# Mutating a minibinder against a DeoR-like sensor domain

The target is a DeoR-like transcriptional repressor C-terminal sensor domain-containing protein from Sphingomonadaceae.

Target sequence: MNIGTTTEAVAANFVHHRNLMVVSNNLNVVDTLSDHQAMELVCVGGKVRTGDRAVVGALAMRFIENFRVDYALIGISAIDIDGSLLDFAIDEVEVSQTIIRNARKVILVADSSKVGRSAPVRVCGMDVIDFFVTDRIDDPNLRSTCERHGVSLIETSITC

Starting binder: SDEEIRQALFRLLKRRVSAGGAVVIRADDEDDGGGDEDIGRVMLEAMAELIEALEEEEAEEENN

Predicted complex (target, then binder):
Amino acid sequence: MNIGTTTEAVAANFVHHRNLMVVSNNLNVVDTLSDHQAMELVCVGGKVRTGDRAVVGALAMRFIENFRVDYALIGISAIDIDGSLLDFAIDEVEVSQTIIRNARKVILVADSSKVGRSAPVRVCGMDVIDFFVTDRIDDPNLRSTCERHGVSLIETSITC
Amino acid sequence: SDEEIRQALFRLLKRRVSAGGAVVIRADDEDDGGGDEDIGRVMLEAMAELIEALEEEEAEEENN
């Protein structure tokens, strides 16, 4: 098998726009993806949250500020019907807010069960979301809010 | 379903970052206690699927 020759051809083209960089503060993401070779994987440096598998805090936020990323993939614990995105842990919210500020586009991923749930810390509004991947949006006020802010809605469940 | 969300996310990512780029994954929602909230897993699996597709393209590349 002539893998070395193929790899060398790819290396000669590495200035091509095919290089993917993945940055994460989540140790599960880093661990799972570390076995792959088709991207550059960057683990955010900083303090590991006690009893958790996430890197948070001021060092993590400063680390993230060194990157101007094209896309941020963001999950959330709760979506208020006014479009506010909510979560529980202040230190994780601060990391999310830093990520959002340093991304050119933001992809929100959340299923419909998050709508109407309660959480005490506001991450952001739909005005900073570019793509919202979800199964369905049942609440017409939420749908109108997303549309008003130009959110690209990607709903997987059309029958609902 | 989580499977459909994963597939939609995979397609979005493949369309947007196949030519290269930088992606940050913020996937820490497992501890909210919801039981059915595996969105972090969905994002990780979609990203893994994207990376596997790129590896497959590199193995086949040179289009001949």
């Amino acid at each position: 098998m002539n893998i070395g020759t193929t790899t060398e051809a790819v290396a000669a083209n590495f200035v091509h726009h095919r290089n993917l960089m993945v940055v994460s503060n989540n140790l599960n993401v880093v661990d799972t993806l570390s076995d792959h070779q088709a991207m550059e994987l960057v683990c955010v440096g900083g303090k590991v949250r006690t009893g958790d598998r996430a890197v948070v805090g001021a060092l993590a936020m400063r680390f993230i500020e060194n990157f101007r990323v094209d896309y941020a993939l963001i999950g959330i614990s709760a979506i208020d019907i006014d479009g506010s995105l909510l979560d529980f842990a202040i230190d994780e919210v601060e990391v999310s807010q830093t990520i959002i500020r340093n991304a050119r586009k933001v992809i929100l991923v959340a299923d419909s069960s998050k709508v109407g749930r309660s959480a005490p810390v506001r991450v952001c509004g739909m005005d900073v979301i570019d793509f919202f991947v979800t199964d369905r949006i049942d609440d017409p006020n939420l749908r109108s809010t997303c549309e008003r802010h130009g959110v690209s809605l990607i709903e997987t469940s059309i029958t609902c | 379903s989580d499977e459909e969300i994963r597939q939609a996310l995979f397609r979005l990512l493949k369309r947007r970052v196949s030519a290269g780029g930088a992606v940050v994954i913020r996937a820490d929602d497992e501890d909210d206690g919801g039981g059915d909230e595996d969105i972090g897993r969905v994002m990780l699996e979609a990203m893994a699927e994207l990376i596997e597709a790129l590896e497959e393209e590199e193995a086949e590349e040179e289009n001949n």

Every structure and every change in binding here is predicted, not measured.

## V23T/V24T/R26F

In the binder's strand, V23 and V24 pair with the target's backbone, while R26 forms a salt bridge with target E92. The V23T/V24T/R26F mutant is predicted to gain affinity and becomes the parent for what follows.

The strand slips by two residues. T23 now pairs with target N19 and M21, T24 with D70 and Y71, and F26 takes the old place of V24, among target V23, V44, I64, V69 and I99. Filling this hydrophobic pocket plausibly helps, though the three effects cannot be separated.

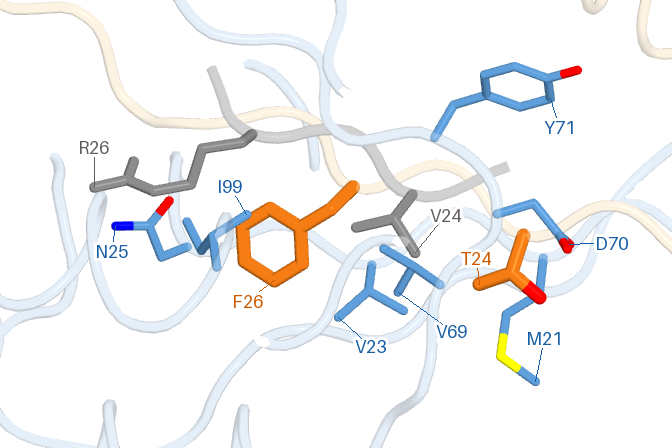
R26F and V24T, old binder overlaid on the new pose, with old side chains gray, new ones orange and target residues, including V23, V69 and I99, blue. Each close-up shows one of several predicted models, with close polar atoms joined by dashes; a bond that most other predictions lack is treated as absent in the text.

## A27H/L54W

Binder A27 pairs with target V23 and rests against V29; binder L54 grazes target L20 and A38. With A27H/L54W, predicted binding falls far below the parent's.

The mutant has no reliable pose. Histidine may crowd the paired strand, but the bulky tryptophan could also be responsible.

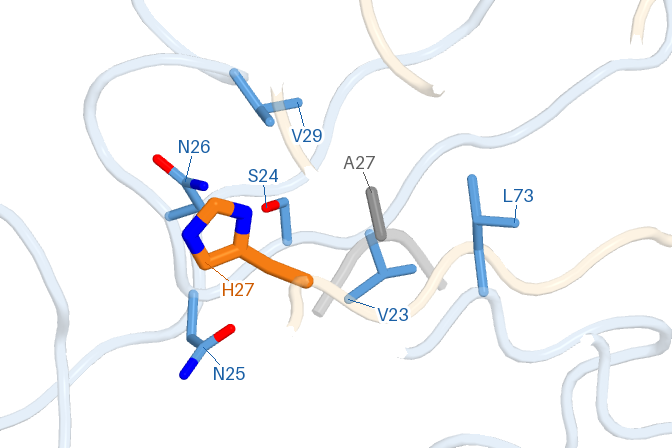
A27H overlaid on the parent's pose, near target V23, S24 and V29.

## E4K/I39V/N64D

Binder E4 contacts target T156, I39 meets target V109 and A110, and N64 brushes target T7. E4K/I39V/N64D is predicted to be strongly unfavorable for binding.

No dependable placement emerges, and the parent's contacts do not explain so large a loss.

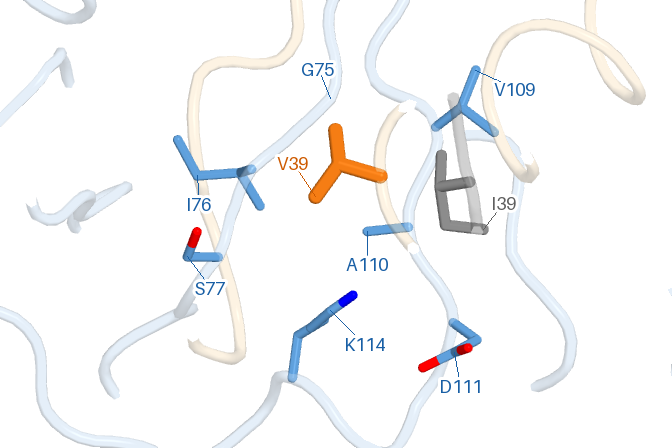
I39V overlaid on the parent's pose, beside target V109 and A110.

## R16N/F26Y

Binder R16 lies against target Y71 and F131, and F26 fills the hydrophobic pocket. For R16N/F26Y, computed binding heads sharply downward.

The new contacts are uncertain. Asparagine may cover the aromatic patch poorly, and tyrosine's hydroxyl may be costly to bury.

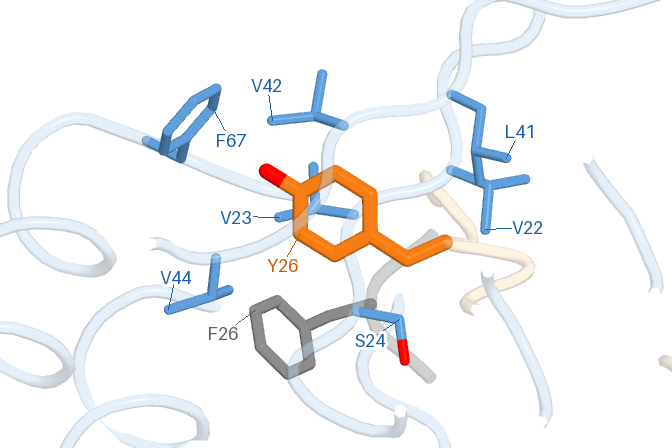
F26Y overlaid on the parent's pose, near target V23, V44 and F67.

## R16L/E30H

Binder R16 touches target Y71 and F131, while loop residue E30 contacts target G75, close to the similarly charged D87. Carrying R16L/E30H, the binder is expected to attach more firmly, and this mutant becomes the parent.

L16 keeps both aromatic partners. H30 lies along target G75, I76 and S77 and hydrogen-bonds to the I76 backbone. The gain could come from leucine's nonpolar surface, a better-fitting loop with less repulsion, or both.

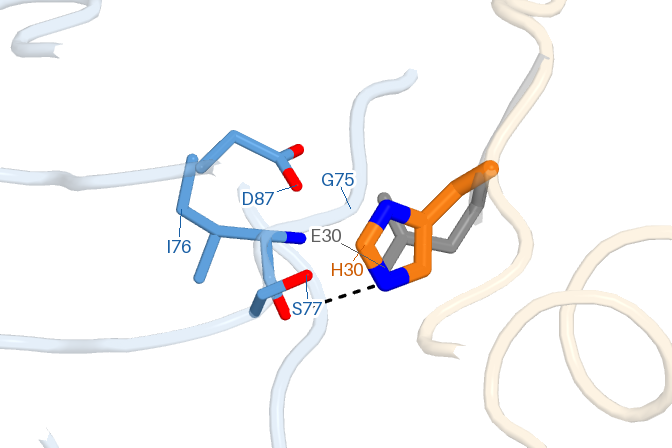
E30H beside target G75, I76, S77 and D87.

## D2Y/D28S

Binder D2 has no lasting contact; D28 pairs with target L73, hydrogen-bonds to S96 and sits against I74 and I99. The D2Y/D28S mutant gains predicted affinity and takes over as parent.

Y2 touches and hydrogen-bonds to target D111. S28 keeps the pairing and adds a side-chain bond to the target's L73 backbone. Either these bonds or the removal of a charge beside hydrophobic residues may account for the improvement.

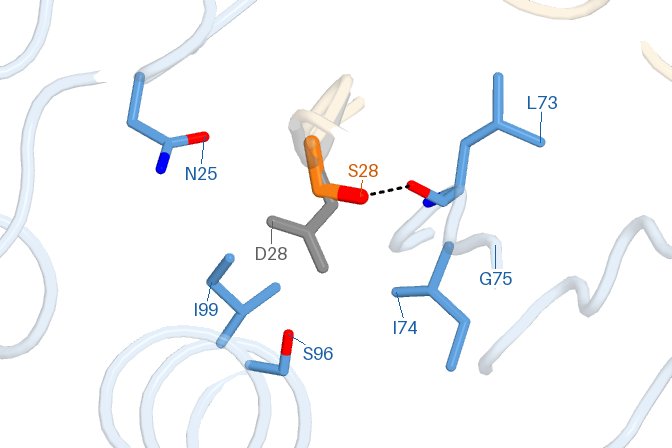
D28S near target L73, I74, S96 and I99.

## D29V/E62A

Binder D29 contacts target N25, N26 and A54, near the acidic D52 and E92; E62 has no regular partner. D29V/E62A leaves modelled binding about level with the parent, which stays.

V29 on the binder meets target N26 and V29, but the hydrogen bond from binder Y2 disappears. Small gains and losses may cancel.

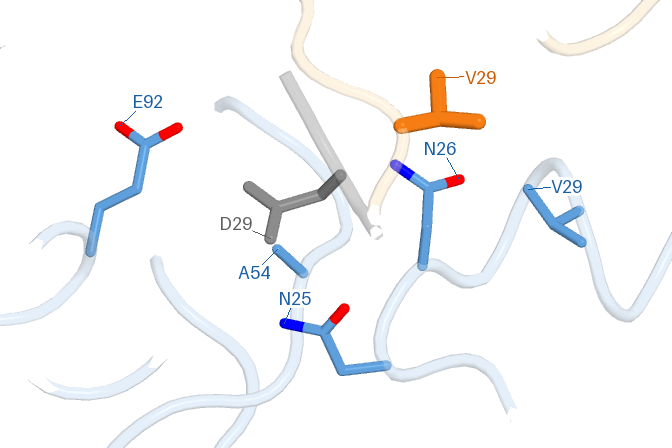
D29V near target N25, N26 and V29.

## D31S/D36E

In the binder's loop, D31 sits near target D52, and D36 makes no consistent contact. D31S/D36E is predicted to be roughly neutral and is not kept.

Neither new residue engages the target, and the repulsion removed at position 31 was probably weak.

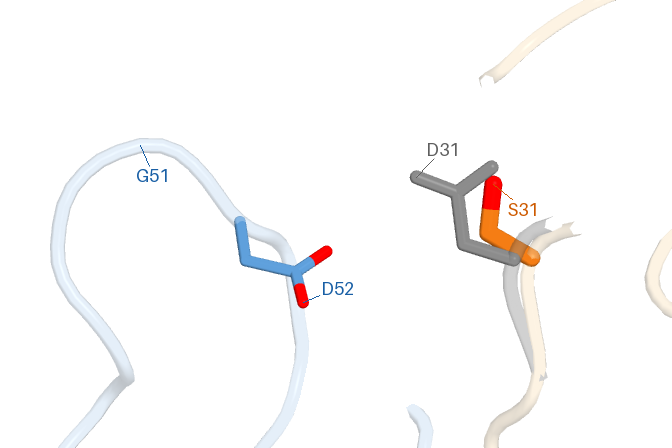
D31S near target G51 and D52.

## F26Y/M47R/L54R

Binder F26 occupies the pocket, M47 rests on target V22 and L73, and L54 skims target L20 and A38. With F26Y/M47R/L54R, the predicted direction is steeply downward.

Y26 stays in the pocket and hydrogen-bonds to target N25, but loses V44 and I64. R47 gives up both of methionine's partners, and R54 remains peripheral. Putting polar groups at two hydrophobic sites is the likely cost.

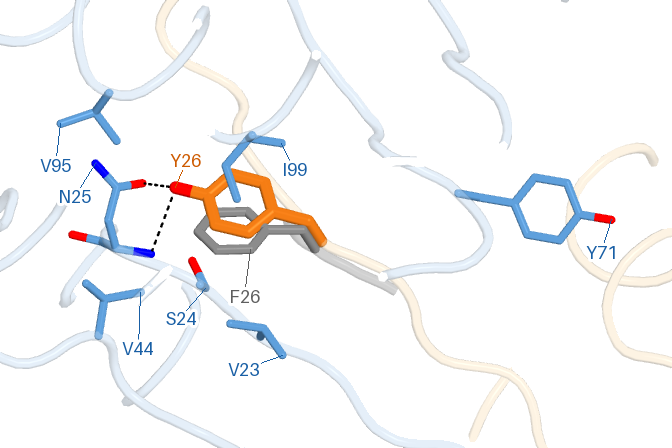
F26Y among target V23, N25, V44 and I99.

## E4G/A8L

Binder E4 contacts target T156, and A8 only just reaches target V133, I154 and T156. Carrying E4G/A8L, the binder is expected to hold about as firmly, so the parent stays.

L8 settles against target I154, E155 and T156, while G4 nearly loses contact. Glycine's tendency to loosen helices may offset the added packing.

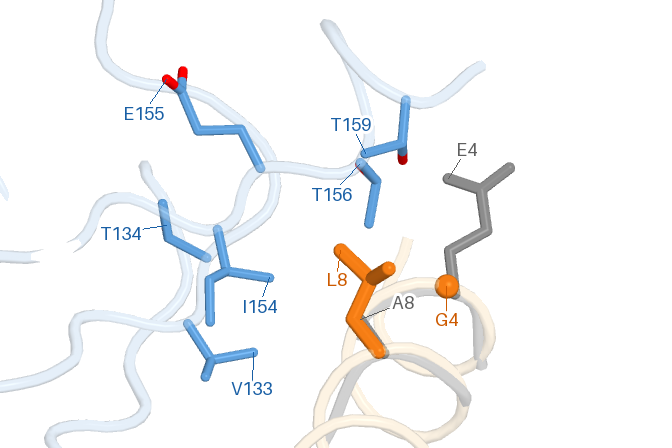
A8L and E4G near target I154, E155 and T156.

## K14Y/G21P

Binder K14 has no stable partner, and G21 lightly touches target N19. The K14Y/G21P mutant roughly keeps its predicted affinity and is not carried forward.

Y14 finds no partner either. P21 makes a backbone hydrogen bond with target N19, apparently for little net benefit.

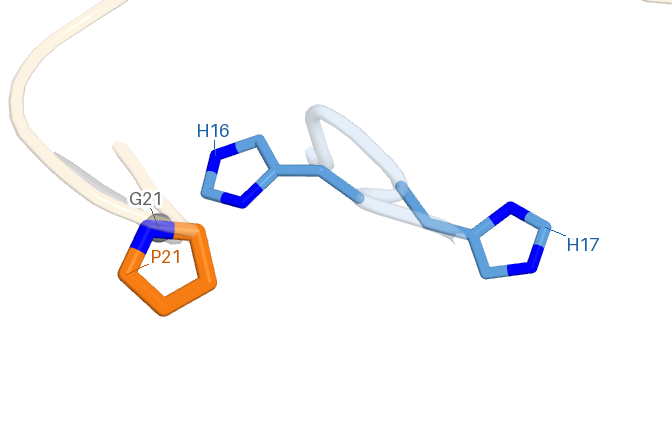
G21P near target H16 and H17.

## A27S/S28V

Binder A27 and S28 pair with target V23 and L73, respectively. With A27S/S28V, computed binding is essentially flat, and the parent remains.

Both pairings survive. S27 loses alanine's contact with target V29, while V28 trades a side-chain hydrogen bond for packing against target L73, I74 and I99. The backbone bonds may matter more than the choice among these compact side chains.

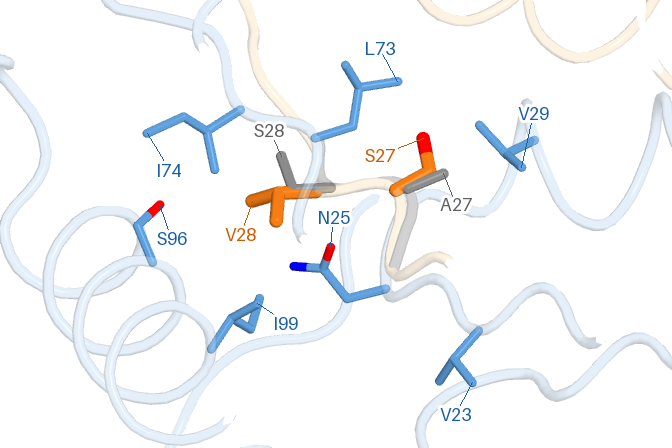
S28V and A27S near target V23, V29, L73 and I99.

## F26R/S28D

Binder F26 sits in the pocket, and S28 bonds to the backbone of target L73. F26R/S28D, which restores two starting residues, is predicted to be highly unfavorable.

No trustworthy pose results. Earlier parents tolerated D28, so arginine is the likelier cause. R26 reached target E92 in the starting design, but the shifted strand would presumably point its charge into the pocket.

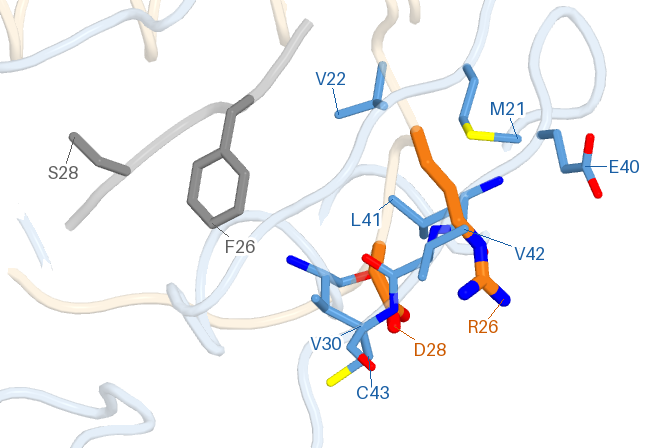
F26R and S28D overlaid on the parent's pose, with target M21, V22, L41 and V42.

## A22E/F26L

Binder A22 brushes target N19 and D70, while F26 reaches across the pocket to target V44 and I64. For A22E/F26L, predicted binding moves in no clear direction, and the parent stays.

E22 contacts target N19. L26 touches less of the pocket but retains target V23, V69 and I99, suggesting that hydrophobicity matters more here than an aromatic ring.

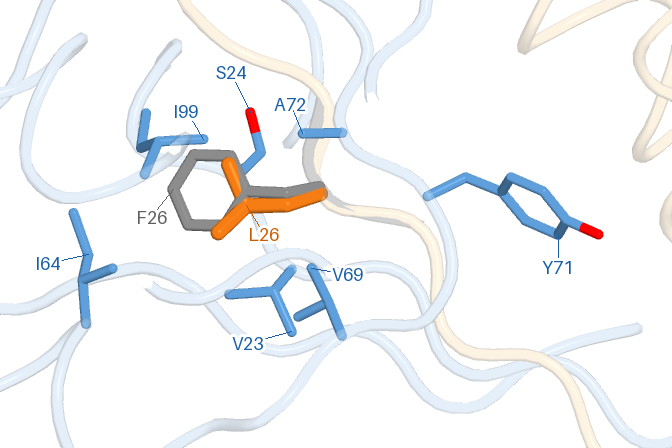
F26L among target V23, I64, V69 and I99.

## T23I/I51R

Binder T23 lies against target L20 and Y71, and I51 against target L33, H36 and M39. Carrying T23I/I51R, the binder is expected to attach less firmly.

I23 keeps threonine's contacts. R51 keeps its neighbors and adds hydrogen bonds to target T32 and H36, although binder E55 loses its bond to target Q37. The contacts give no clear explanation; partly burying a charge may outweigh the new bonds.

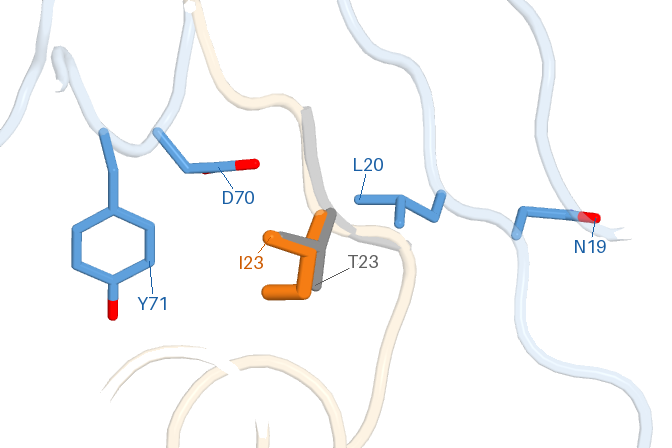
T23I beside target N19, L20 and Y71.

## Y2R/I5Y/T23S

Binder Y2 bonds to target D111, I5 nestles against target D111, T134 and D135, and T23 covers target L20 and Y71. The Y2R/I5Y/T23S mutant is predicted to lose affinity.

Y5 spreads further and hydrogen-bonds to target D135, but R2 disengages and S23 loses threonine's packing and its bond to target N19. Those losses may exceed anything tyrosine adds.

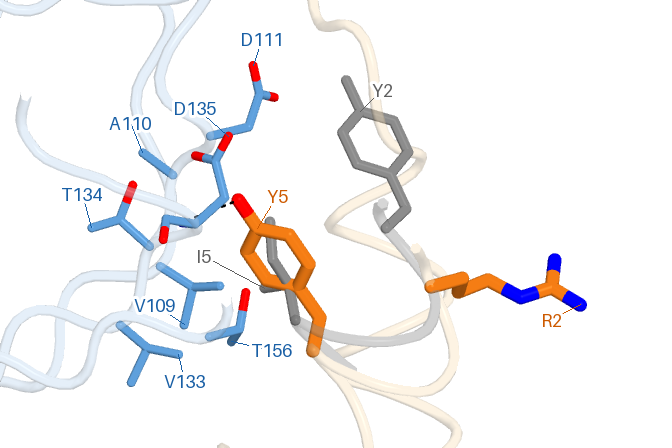
I5Y and Y2R near target D111, T134 and D135.

## F26R/A27P

Binder F26 fills the pocket while its neighbor A27 pairs with target V23. F26R/A27P sends modelled binding far below the parent's.

The binder cannot be placed with confidence. Both changes are suspect: arginine would bring charge to the pocket, and proline lacks the backbone NH used in strand pairing.

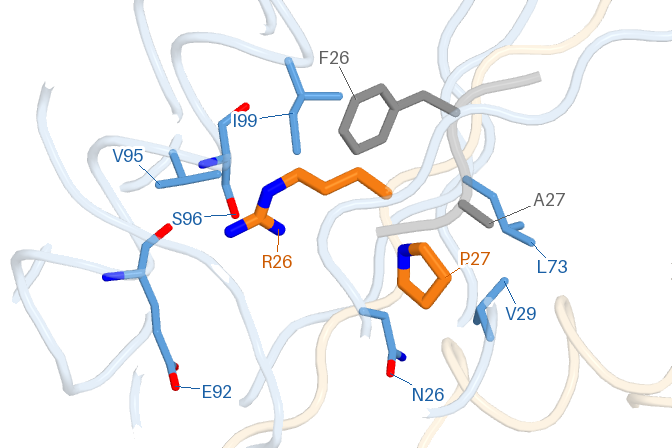
F26R and A27P overlaid on the parent's pose, near target V29, L73, E92 and I99.

## I5D/G21N/A48I

Binder I5 touches target D111, T134 and D135; G21 grazes target N19, and A48 target T32 and L33. I5D/G21N/A48I is computed to be very unfavorable for binding.

There is no reliable pose to inspect. D5 could be repelled by the two target aspartates, and I48 might crowd the target's helix.

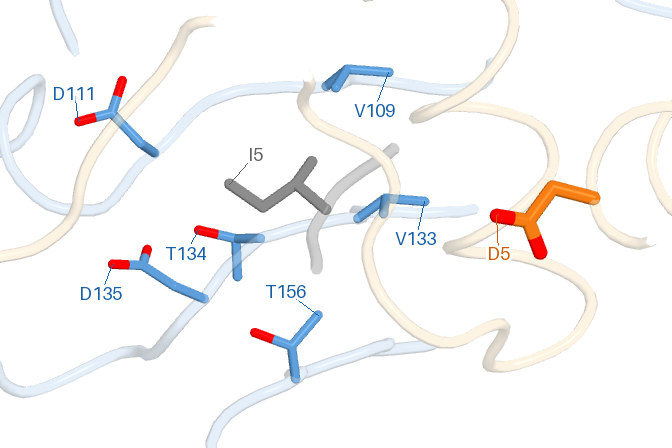
I5D overlaid on the parent's pose, near target D111, T134 and D135.

## D31A/M43N

Binder D31 is near target D52, while M43 spans target L73, I74, G75 and V109. For D31A/M43N, predicted binding moves downward.

A31 touches target E92, and N43 retains only target L73 and V109. Since replacing D31 made little difference in an earlier mutant, the shorter, polar N43 is the likelier cause.

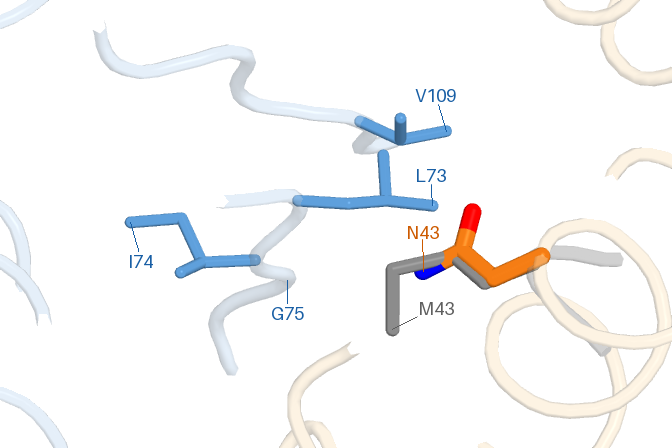
M43N beside target L73, I74, G75 and V109.

## What this target wants from a binder

The best design carries D2Y/R16L/V23T/V24T/R26F/D28S/E30H. It is predicted to bind far better than the start, with a confidently modelled interface.

Final binder: SYEEIRQALFRLLKRLVSAGGATTIFASDHDDGGGDEDIGRVMLEAMAELIEALEEEEAEEENN

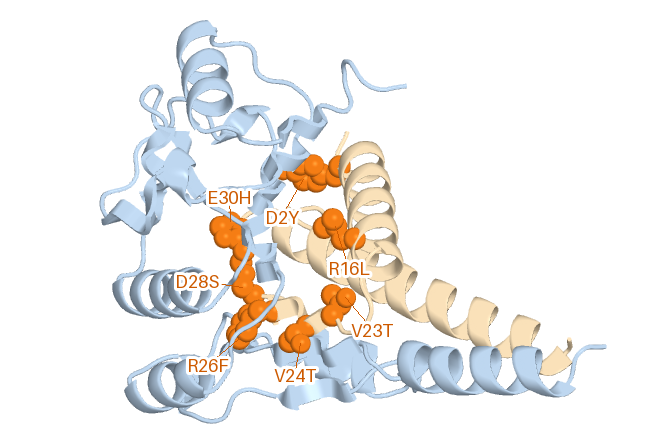
The final complex, target pale blue and binder pale orange, with side chains that differ from the start as orange spheres.

The predictions favor a binder whose residues 23 to 28 pair with the target's backbone on both sides. Threonines at 23 and 24 accompany the preferred alignment, in which position 26 fills a hydrophobic pocket with phenylalanine or leucine. Compact, uncharged residues suit 27 and 28.

Around that strand, they favor hydrophobic side chains on the binder's helices: I5, L9, L12 and L16 on the first, and I39, M43, L44, M47 and I51 on the second. Binder Y2, H30 and E55 supply hydrogen bonds at the edges, while changes at loosely engaged positions such as 14, 36 and 62 appear to offer little.

Because mutations came in groups, the warnings are inferences. The predictions argue against arginine or tyrosine in the pocket, proline or bulk at binder position 27, an acid at 5, and polar or charged replacements at 43, 47 and 51. Extra hydrogen bonds alone do not ensure better predicted binding.